The target is a dual specificity protein phosphatase family protein from Bacteroidales. The site is a largely helical surface with adjoining loops, where aromatic and aliphatic side chains lie among polar and acidic ones.

Target sequence: MDKYKFAEISTRPFPSILDVENPWIFGKTGVVINVSEHEDQRVINIYKKKKINYYHFPLNEESENMGWENILKAVSVLLNCVQNQIPAIVHCIGGNNRSPLIVECLYFVLYQEHLPDEYKGCFNHLFYNLSNGHIPFILKEVEHSLSQLSNAITQDSFTELM

The starting design is an 84-residue minibinder: NMSDEERTEQLLDIAQKAVEKAGELAEKAGNKEMIEIAEEIRELLSKVEEKIANGGDSEEIQKELRKVIREAVDLILEAKRELQ

Co-folded model of the target and the binder:
Amino acid sequence: MDKYKFAEISTRPFPSILDVENPWIFGKTGVVINVSEHEDQRVINIYKKKKINYYHFPLNEESENMGWENILKAVSVLLNCVQNQIPAIVHCIGGNNRSPLIVECLYFVLYQEHLPDEYKGCFNHLFYNLSNGHIPFILKEVEHSLSQLSNAITQDSFTELM
Amino acid sequence: NMSDEERTEQLLDIAQKAVEKAGELAEKAGNKEMIEIAEEIRELLSKVEEKIANGGDSEEIQKELRKVIREAVDLILEAKRELQ
Repeated sequence: MDKYKFAEISTRPFPSILDVENPWIFGKTGVVINVSEHEDQRVINIYKKKKINYYHFPLNEESENMGWENILKAVSVLLNCVQNQIPAIVHCIGGNNRSPLIVECLYFVLYQEHLPDEYKGCFNHLFYNLSNGHIPFILKEVEHSLSQLSNAITQDSFTELM
Repeated sequence: NMSDEERTEQLLDIAQKAVEKAGELAEKAGNKEMIEIAEEIRELLSKVEEKIANGGDSEEIQKELRKVIREAVDLILEAKRELQ
């Protein structure tokens, strides 16, 4: 039984230079997705040196829809990572809201259901954030668009989604 | 705003495509265990399709379709890993 198809995807707070240089954290990482509104050029330069593919899809927690187009872009990149066994890190600032939302959306695209409780310790404060109203509302708004991505797993070739 | 009937139809479409792809990849990998798992998943889907045709409970049907989807997607990913 495959317990963690998502074991190659992790969520984190915004990494420091020391984090990015730590091989226990970033040694096998092929992709980084930053969903915060902040960028740190010093870490981006290190990603380039290490040949880590960096994506910036900022989500605004204060906006009503949080930038749902960037949710779809982040999930599309992660669908590729899952299909090609590319280790990836999704991070925001605190690691508690925006990056776990992306993982929840990815799980929904793959399995058409919400992330089970047995995985929540790995990714997650989603249970608490669902009670805050922002994340459950946003997930409801984008559910239809996420469902359209579900066919990507059945395609023969790696193609850009959307 | 999706009705139970529309959601069932969507899940069924996804399940059917996933099961077909899982079987295709299992055969391409030439892995006997994966081929047997793909056949078991196809049988699960057939049972759910029969329940749909017989007017079964929509909540139970949707739950069973999600199980089929999970198993098929897991097999797709495992087969892709072996073919890589």

All structures and outcomes described here are computed predictions, and none has been checked by experiment.

The binder meets the target with its first and third helices. From helix 3, I69, V73 and L77 lie against a patch that includes target V82, L110, Y111 and I153, while R66, R70, D74 and K80 supply hydrogen bonds. From helix 1, L11 and I14 rest on target Q112, and R7 and K21 form salt bridges with target E143 and D156, respectively. Each trial modifies the best design so far, the incumbent, and is compared with it.

## Trial 1: Q84N

Predicted binding is essentially unchanged by Q84N, at the binder's C-terminus. The glutamine only grazes target N84 and Q85, whereas the shorter asparagine hydrogen-bonds to Q85. A bond at a presumably mobile chain end may be worth little, and the starting design remains the incumbent.

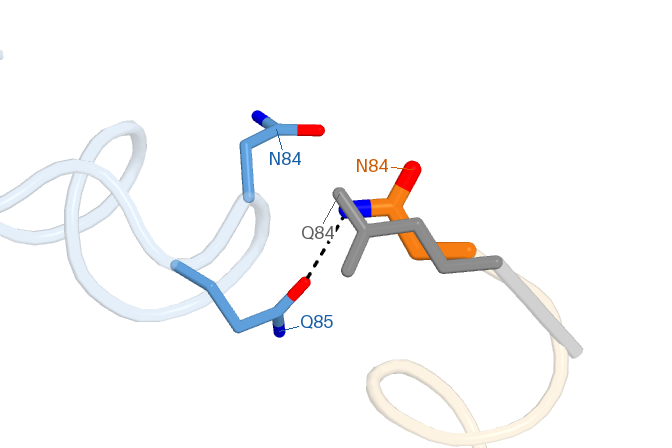
Binder replacement Q84N, with the old side chain in gray, the new one in orange, and target N84 and Q85 in blue. Dashes in these pictures mark polar contacts in a single prediction; the discussion ignores those that don't recur across predictions.

## Trial 2: K17L

The helix 1 replacement K17L is computed to be strongly unfavorable. The lysine makes only marginal contact with target N151 and T154, yet the leucine variant cannot be placed reliably on the target. Such slight contacts do not explain the loss, and K17 is kept.

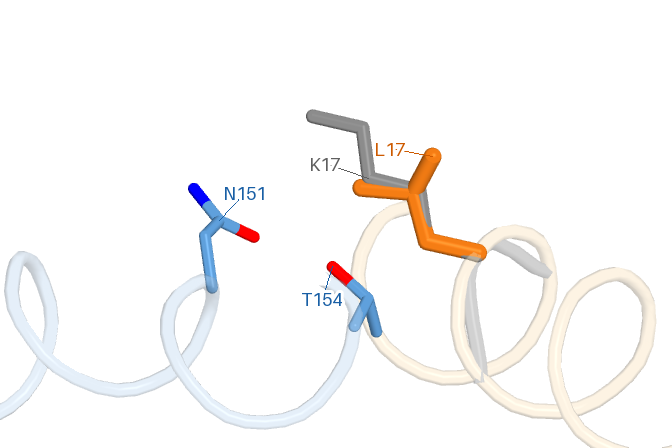
K17L superimposed on the earlier design's pose, beside target N151 and T154.

## Trial 3: R70Y and V73S

Together, R70Y and V73S in helix 3 are predicted to destabilize the complex severely. In the incumbent, R70 hydrogen-bonds to target Y107 and leans on Y111, while V73 nestles against target L110, Y111 and I153. The variant has no dependable binding mode and is discarded. Serine plausibly suits that hydrophobic patch poorly, but its effect cannot be separated from that of the tyrosine.

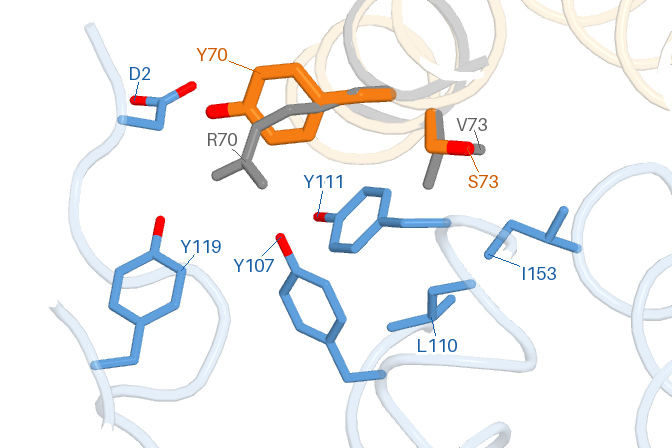
R70Y and V73S overlaid on the earlier pose, with target residues including Y107, L110, Y111 and I153.

## Trial 4: A18N

A18N, in helix 1, is expected to enhance affinity. The alanine brushes target T154, and the asparagine reaches both I153 and T154, though only lightly. Elsewhere, binder I76 now settles against target I153. The benefit may therefore come from a small adjustment in hydrophobic packing more than from the amide itself. This variant becomes the incumbent.

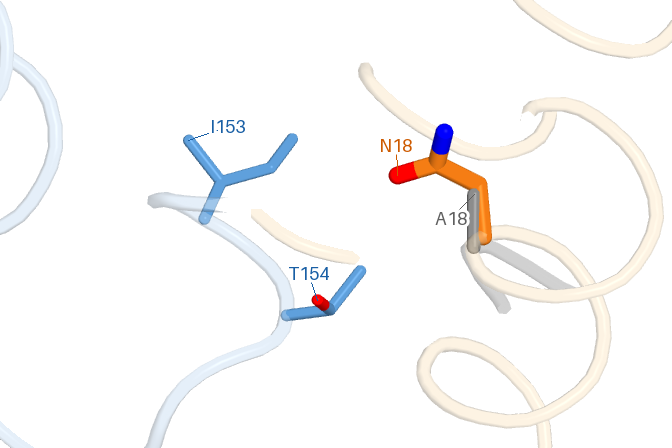
A18N beside target I153 and T154.

## Trial 5: R70Q

With R70Q, the design is predicted to bind more weakly. In the current incumbent, R70 lies on target Y111 and forms a salt bridge with E113. Glutamine preserves the contact with the ring but loses the interaction with the carboxylate, which probably accounts for the decline. The replacement is not retained.

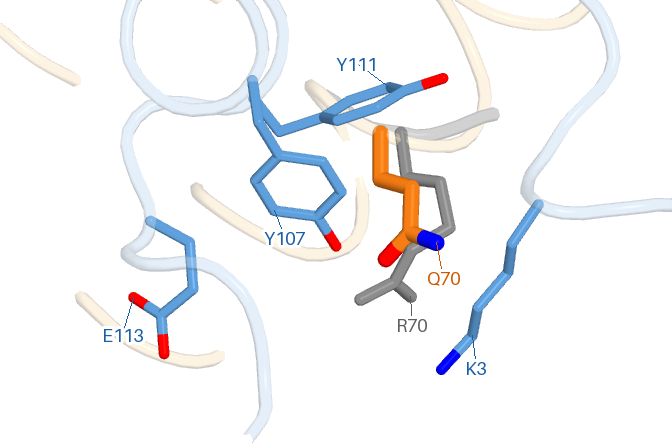
R70Q with target K3, Y107, Y111 and E113.

## Trial 6: I14L and V73S

Combining I14L with V73S greatly reduces predicted binding. In helix 1, the leucine maintains the contact with target Q112 and adds S150. In helix 3, the serine exchanges valine's packing against target L110, Y111 and I153 for a hydrogen bond to the L110 backbone, while binder L77 gains contact with I153.

Neither replacement is kept. Both variants containing V73S fare very poorly, which suggests that this position needs nonpolar bulk, although neither tests the serine alone.

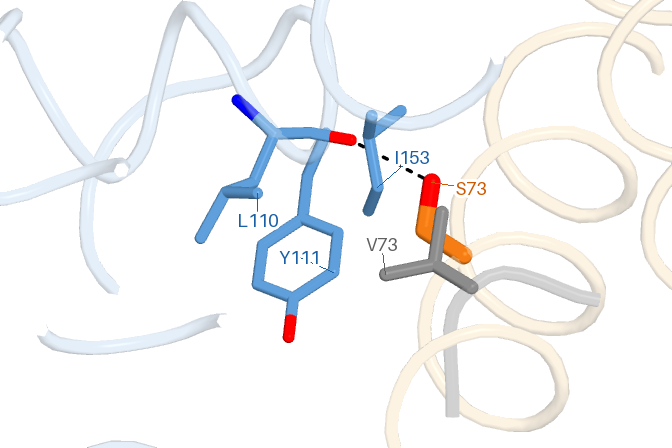
V73S among target L110, Y111 and I153.

## Trial 7: K21R and Q84A

The pair K21R and Q84A is computed to be roughly neutral. Arginine reproduces the lysine's contact with target T154 and its salt bridge to D156, adding a hydrogen bond to the T154 backbone. At the terminus, alanine gives up most of the glutamine's contact with target Q85. The effects may be individually small or may cancel, and the incumbent stands.

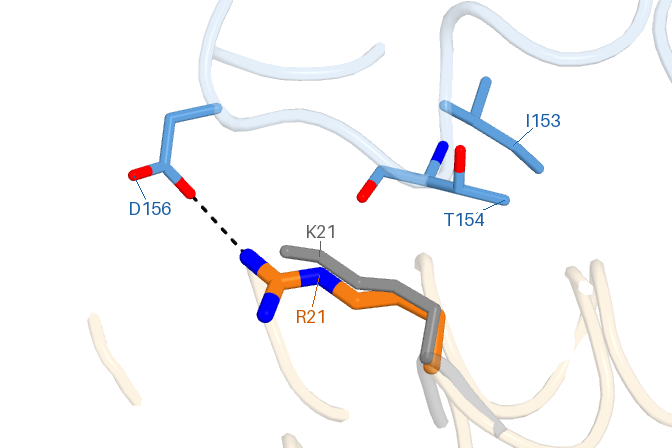
K21R near target I153, T154 and D156.

## Trial 8: R70H and Q84N

Predicted binding is improved when R70H accompanies Q84N. Histidine stays against target Y111 and replaces the salt bridge to E113 with a hydrogen bond. Binder N84 hydrogen-bonds to target Q85, while binder R66 loses its bond to the backbone of target Q112.

Because Q84N alone makes little difference in the starting design, histidine is the likelier contributor, though a joint effect remains possible. Its ring may fit the tyrosine well while still engaging E113, which Q70 fails to do. Both replacements are carried forward.

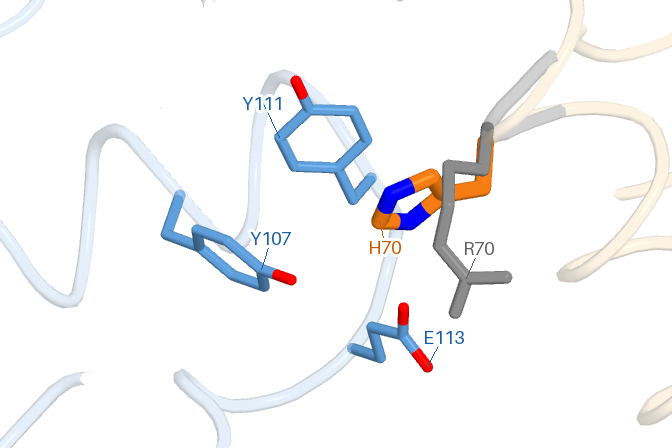
R70H with target Y107, Y111 and E113.

## Trial 9: R7E and I69E

Introducing R7E and I69E is expected to reduce affinity sharply. The first reverses the charge that pairs with target E143, and the second puts a carboxylate where isoleucine lies against target Y111 and Q112. No reliable complex is obtained, so repulsion, the cost of burying a charge, or both could be responsible. The pair is rejected.

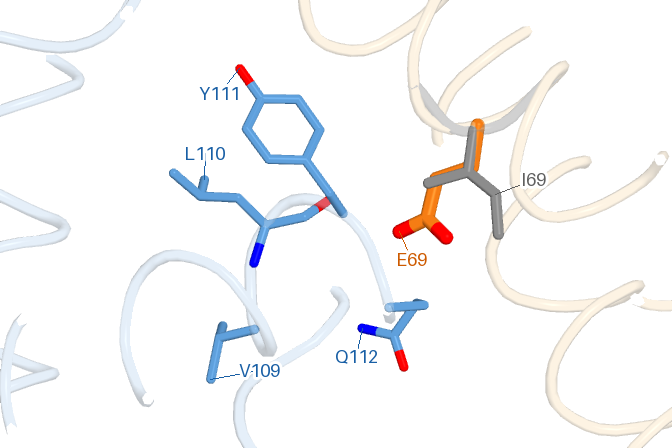
I69E placed on the earlier pose, next to target V109, L110, Y111 and Q112.

## Trial 10: L77V

The helix 3 replacement L77V is predicted to destabilize the complex. Leucine contacts target V82, whereas the shorter, β-branched valine touches target F6. Binder R81 gains a hydrogen bond to target Q85, but those from binder K80 to target Q83 and from binder N84 to Q85 disappear. Leucine's reach seems to help seat this end of the helix, and it is kept.

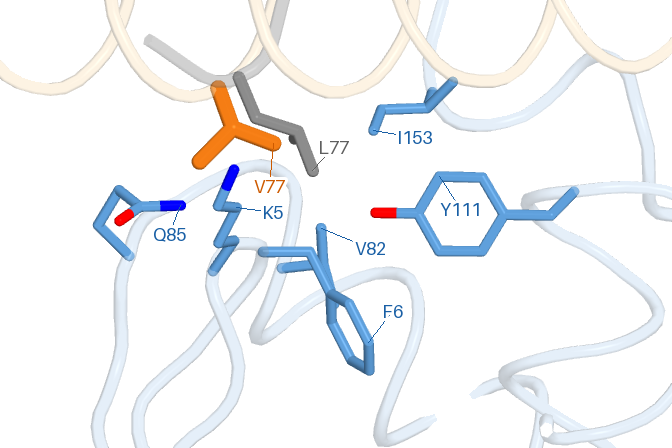
L77V with target residues including F6, V82, Q85 and I153.

## Trial 11: L77D

At the same position, L77D is computed to be highly unfavorable. Aspartate substitutes a charge for the hydrocarbon that meets target V82, and the variant finds no well-defined placement. Taken with the milder penalty for valine, this suggests that both hydrophobicity and shape matter here. The incumbent is unchanged.

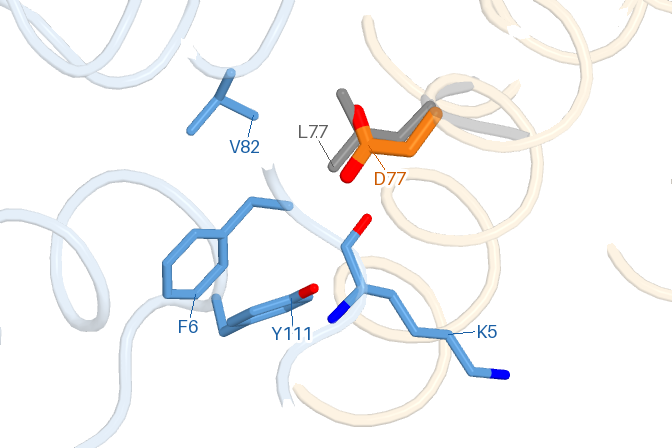
L77D superimposed on the earlier pose, with target K5, F6, V82 and Y111.

## Trial 12: R7K

R7K leaves predicted binding about the same. The arginine's salt bridge to target E143 is lost and the lysine finds no lasting partner, while binder R66 recovers its hydrogen bond to the target Q112 backbone. The salt bridge thus appears dispensable, or at least readily compensated. R7 stays in the incumbent.

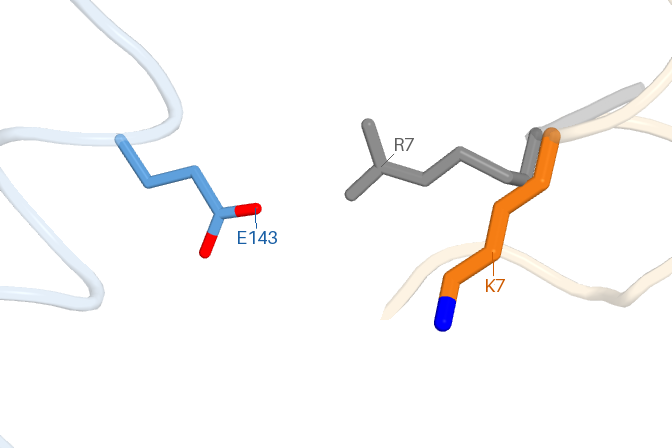
R7K and target E143.

## Trial 13: R66E

The R66E variant is predicted to bind far more weakly. Arginine at this helix 3 position rests on target Q112, whereas glutamate brings a negative charge close to target E113. The salt bridge from binder R7 to target E143 also disappears. Since that loss is tolerated in R7K, repulsion from E113 is the more plausible cause. The replacement is dropped.

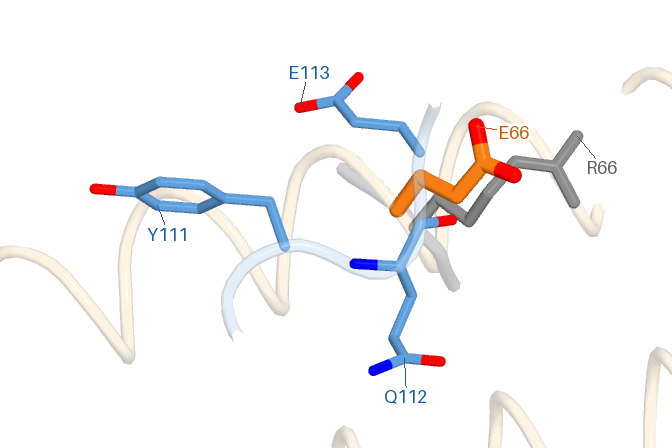
R66E beside target Y111, Q112 and E113.

## Trial 14: Q10L and R81Q

Predicted binding is reduced by Q10L together with R81Q. In helix 1, leucine still touches target S147 but cannot reproduce the glutamine's hydrogen bond to it. In helix 3, Q81 lies against target Q85 as the arginine does, and binder R66 regains its bond to the target Q112 backbone. Losing the bond to S147 is a reasonable but unproven explanation, and neither replacement is adopted.

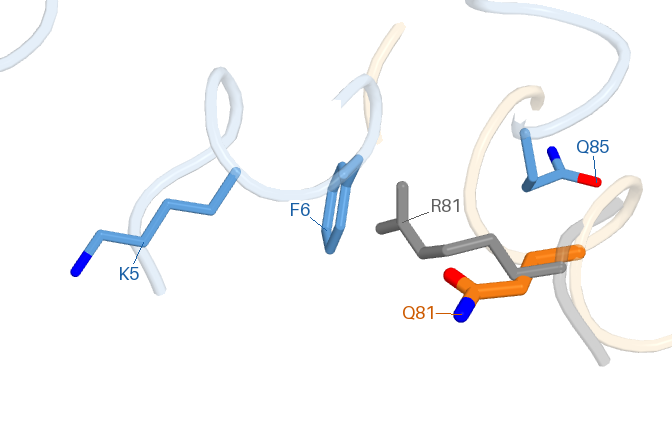
R81Q with target K5, F6 and Q85.

## Trial 15: Q10R and R66E

Pairing Q10R with R66E is predicted to destabilize the complex markedly. The incumbent's Q10 hydrogen-bonds to target S147 and its R66 contacts target Q112, but the variant cannot be positioned with confidence and is set aside. R66E is already very damaging alone, so little can be inferred about arginine at position 10.

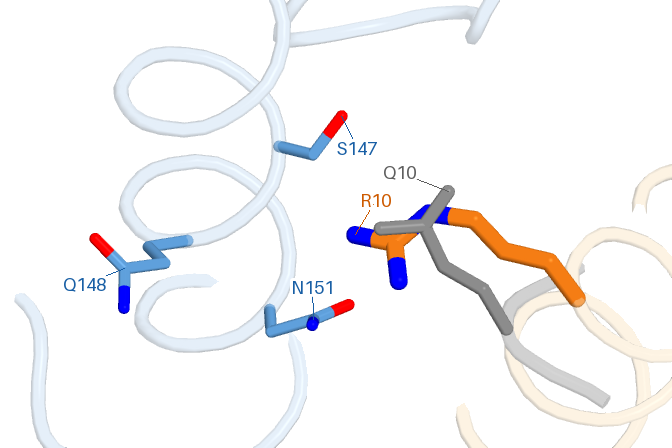
Q10R overlaid on the earlier pose, near target S147, Q148 and N151.

## Trial 16: R81A

R81A, near the end of helix 3, is computed to be favorable. Alanine retains contact with target Q85 despite its size, and binder R66 again hydrogen-bonds to the target Q112 backbone. That bond also returns in variants that bring no improvement, so the contacts do not fully explain the gain. Removing a long cationic side chain near target K5 may relieve crowding or repulsion. The replacement is retained.

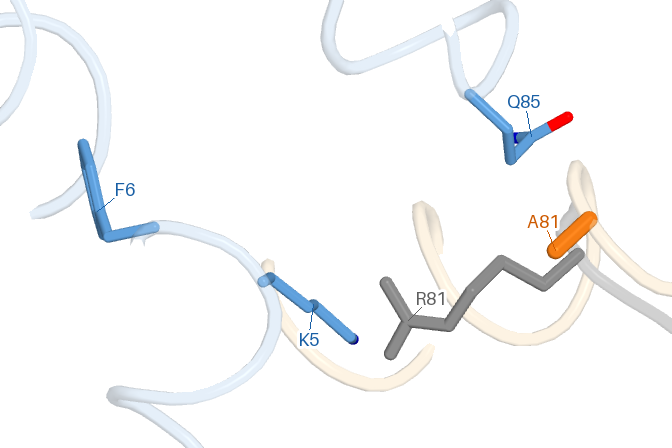
R81A with target K5, F6 and Q85.

## The resulting design

The best design carries A18N, R70H, R81A and Q84N. It is predicted to bind much more tightly than the starting design, and its interface is modelled with confidence.

Final sequence: NMSDEERTEQLLDIAQKNVEKAGELAEKAGNKEMIEIAEEIRELLSKVEEKIANGGDSEEIQKELRKVIHEAVDLILEAKAELN

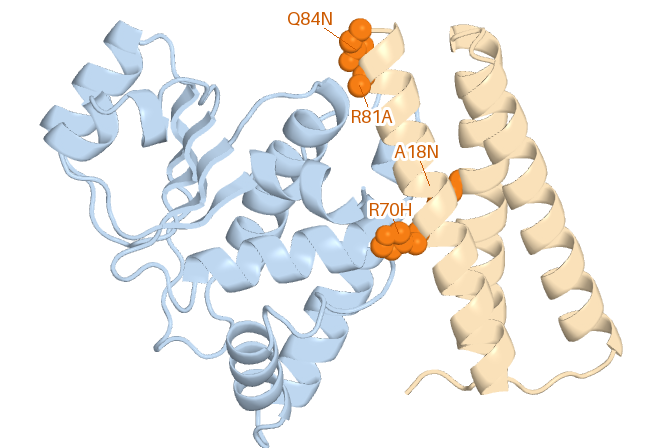
The final complex, with the target in pale blue, the binder in pale orange, and side chains that differ from the start as orange spheres.

The predictions favor a hydrophobic center on helix 3, with binder I69, V73, I76 and L77 covering target V82, L110, Y111 and I153. Leucine is preferred at 77 over valine and especially aspartate. Serine at 73 and glutamate at 69 also appear worth avoiding, although each is tested only alongside another replacement.

Around this center, the favored polar residues complement the target. Near target E113, position 66 prefers arginine to glutamate by a wide margin, and position 70 does best with a side chain that engages both Y111 and E113, as histidine does. Binder D74 and K80 hydrogen-bond to target Y111 and Q83, respectively, though their importance is untested. At the end of the helix, alanine is preferred to arginine at 81, while position 84 seems permissive.

On helix 1, the predictions favor asparagine over alanine at 18, lysine over leucine at 17 and, more tentatively, a hydrogen-bonding partner for target S147 at 10. Either lysine or arginine appears acceptable at 7 and 21. An extra hydrogen bond at these edges does not reliably improve predicted binding, so the safer course is to preserve the hydrophobic center and keep negative charge away from target E113.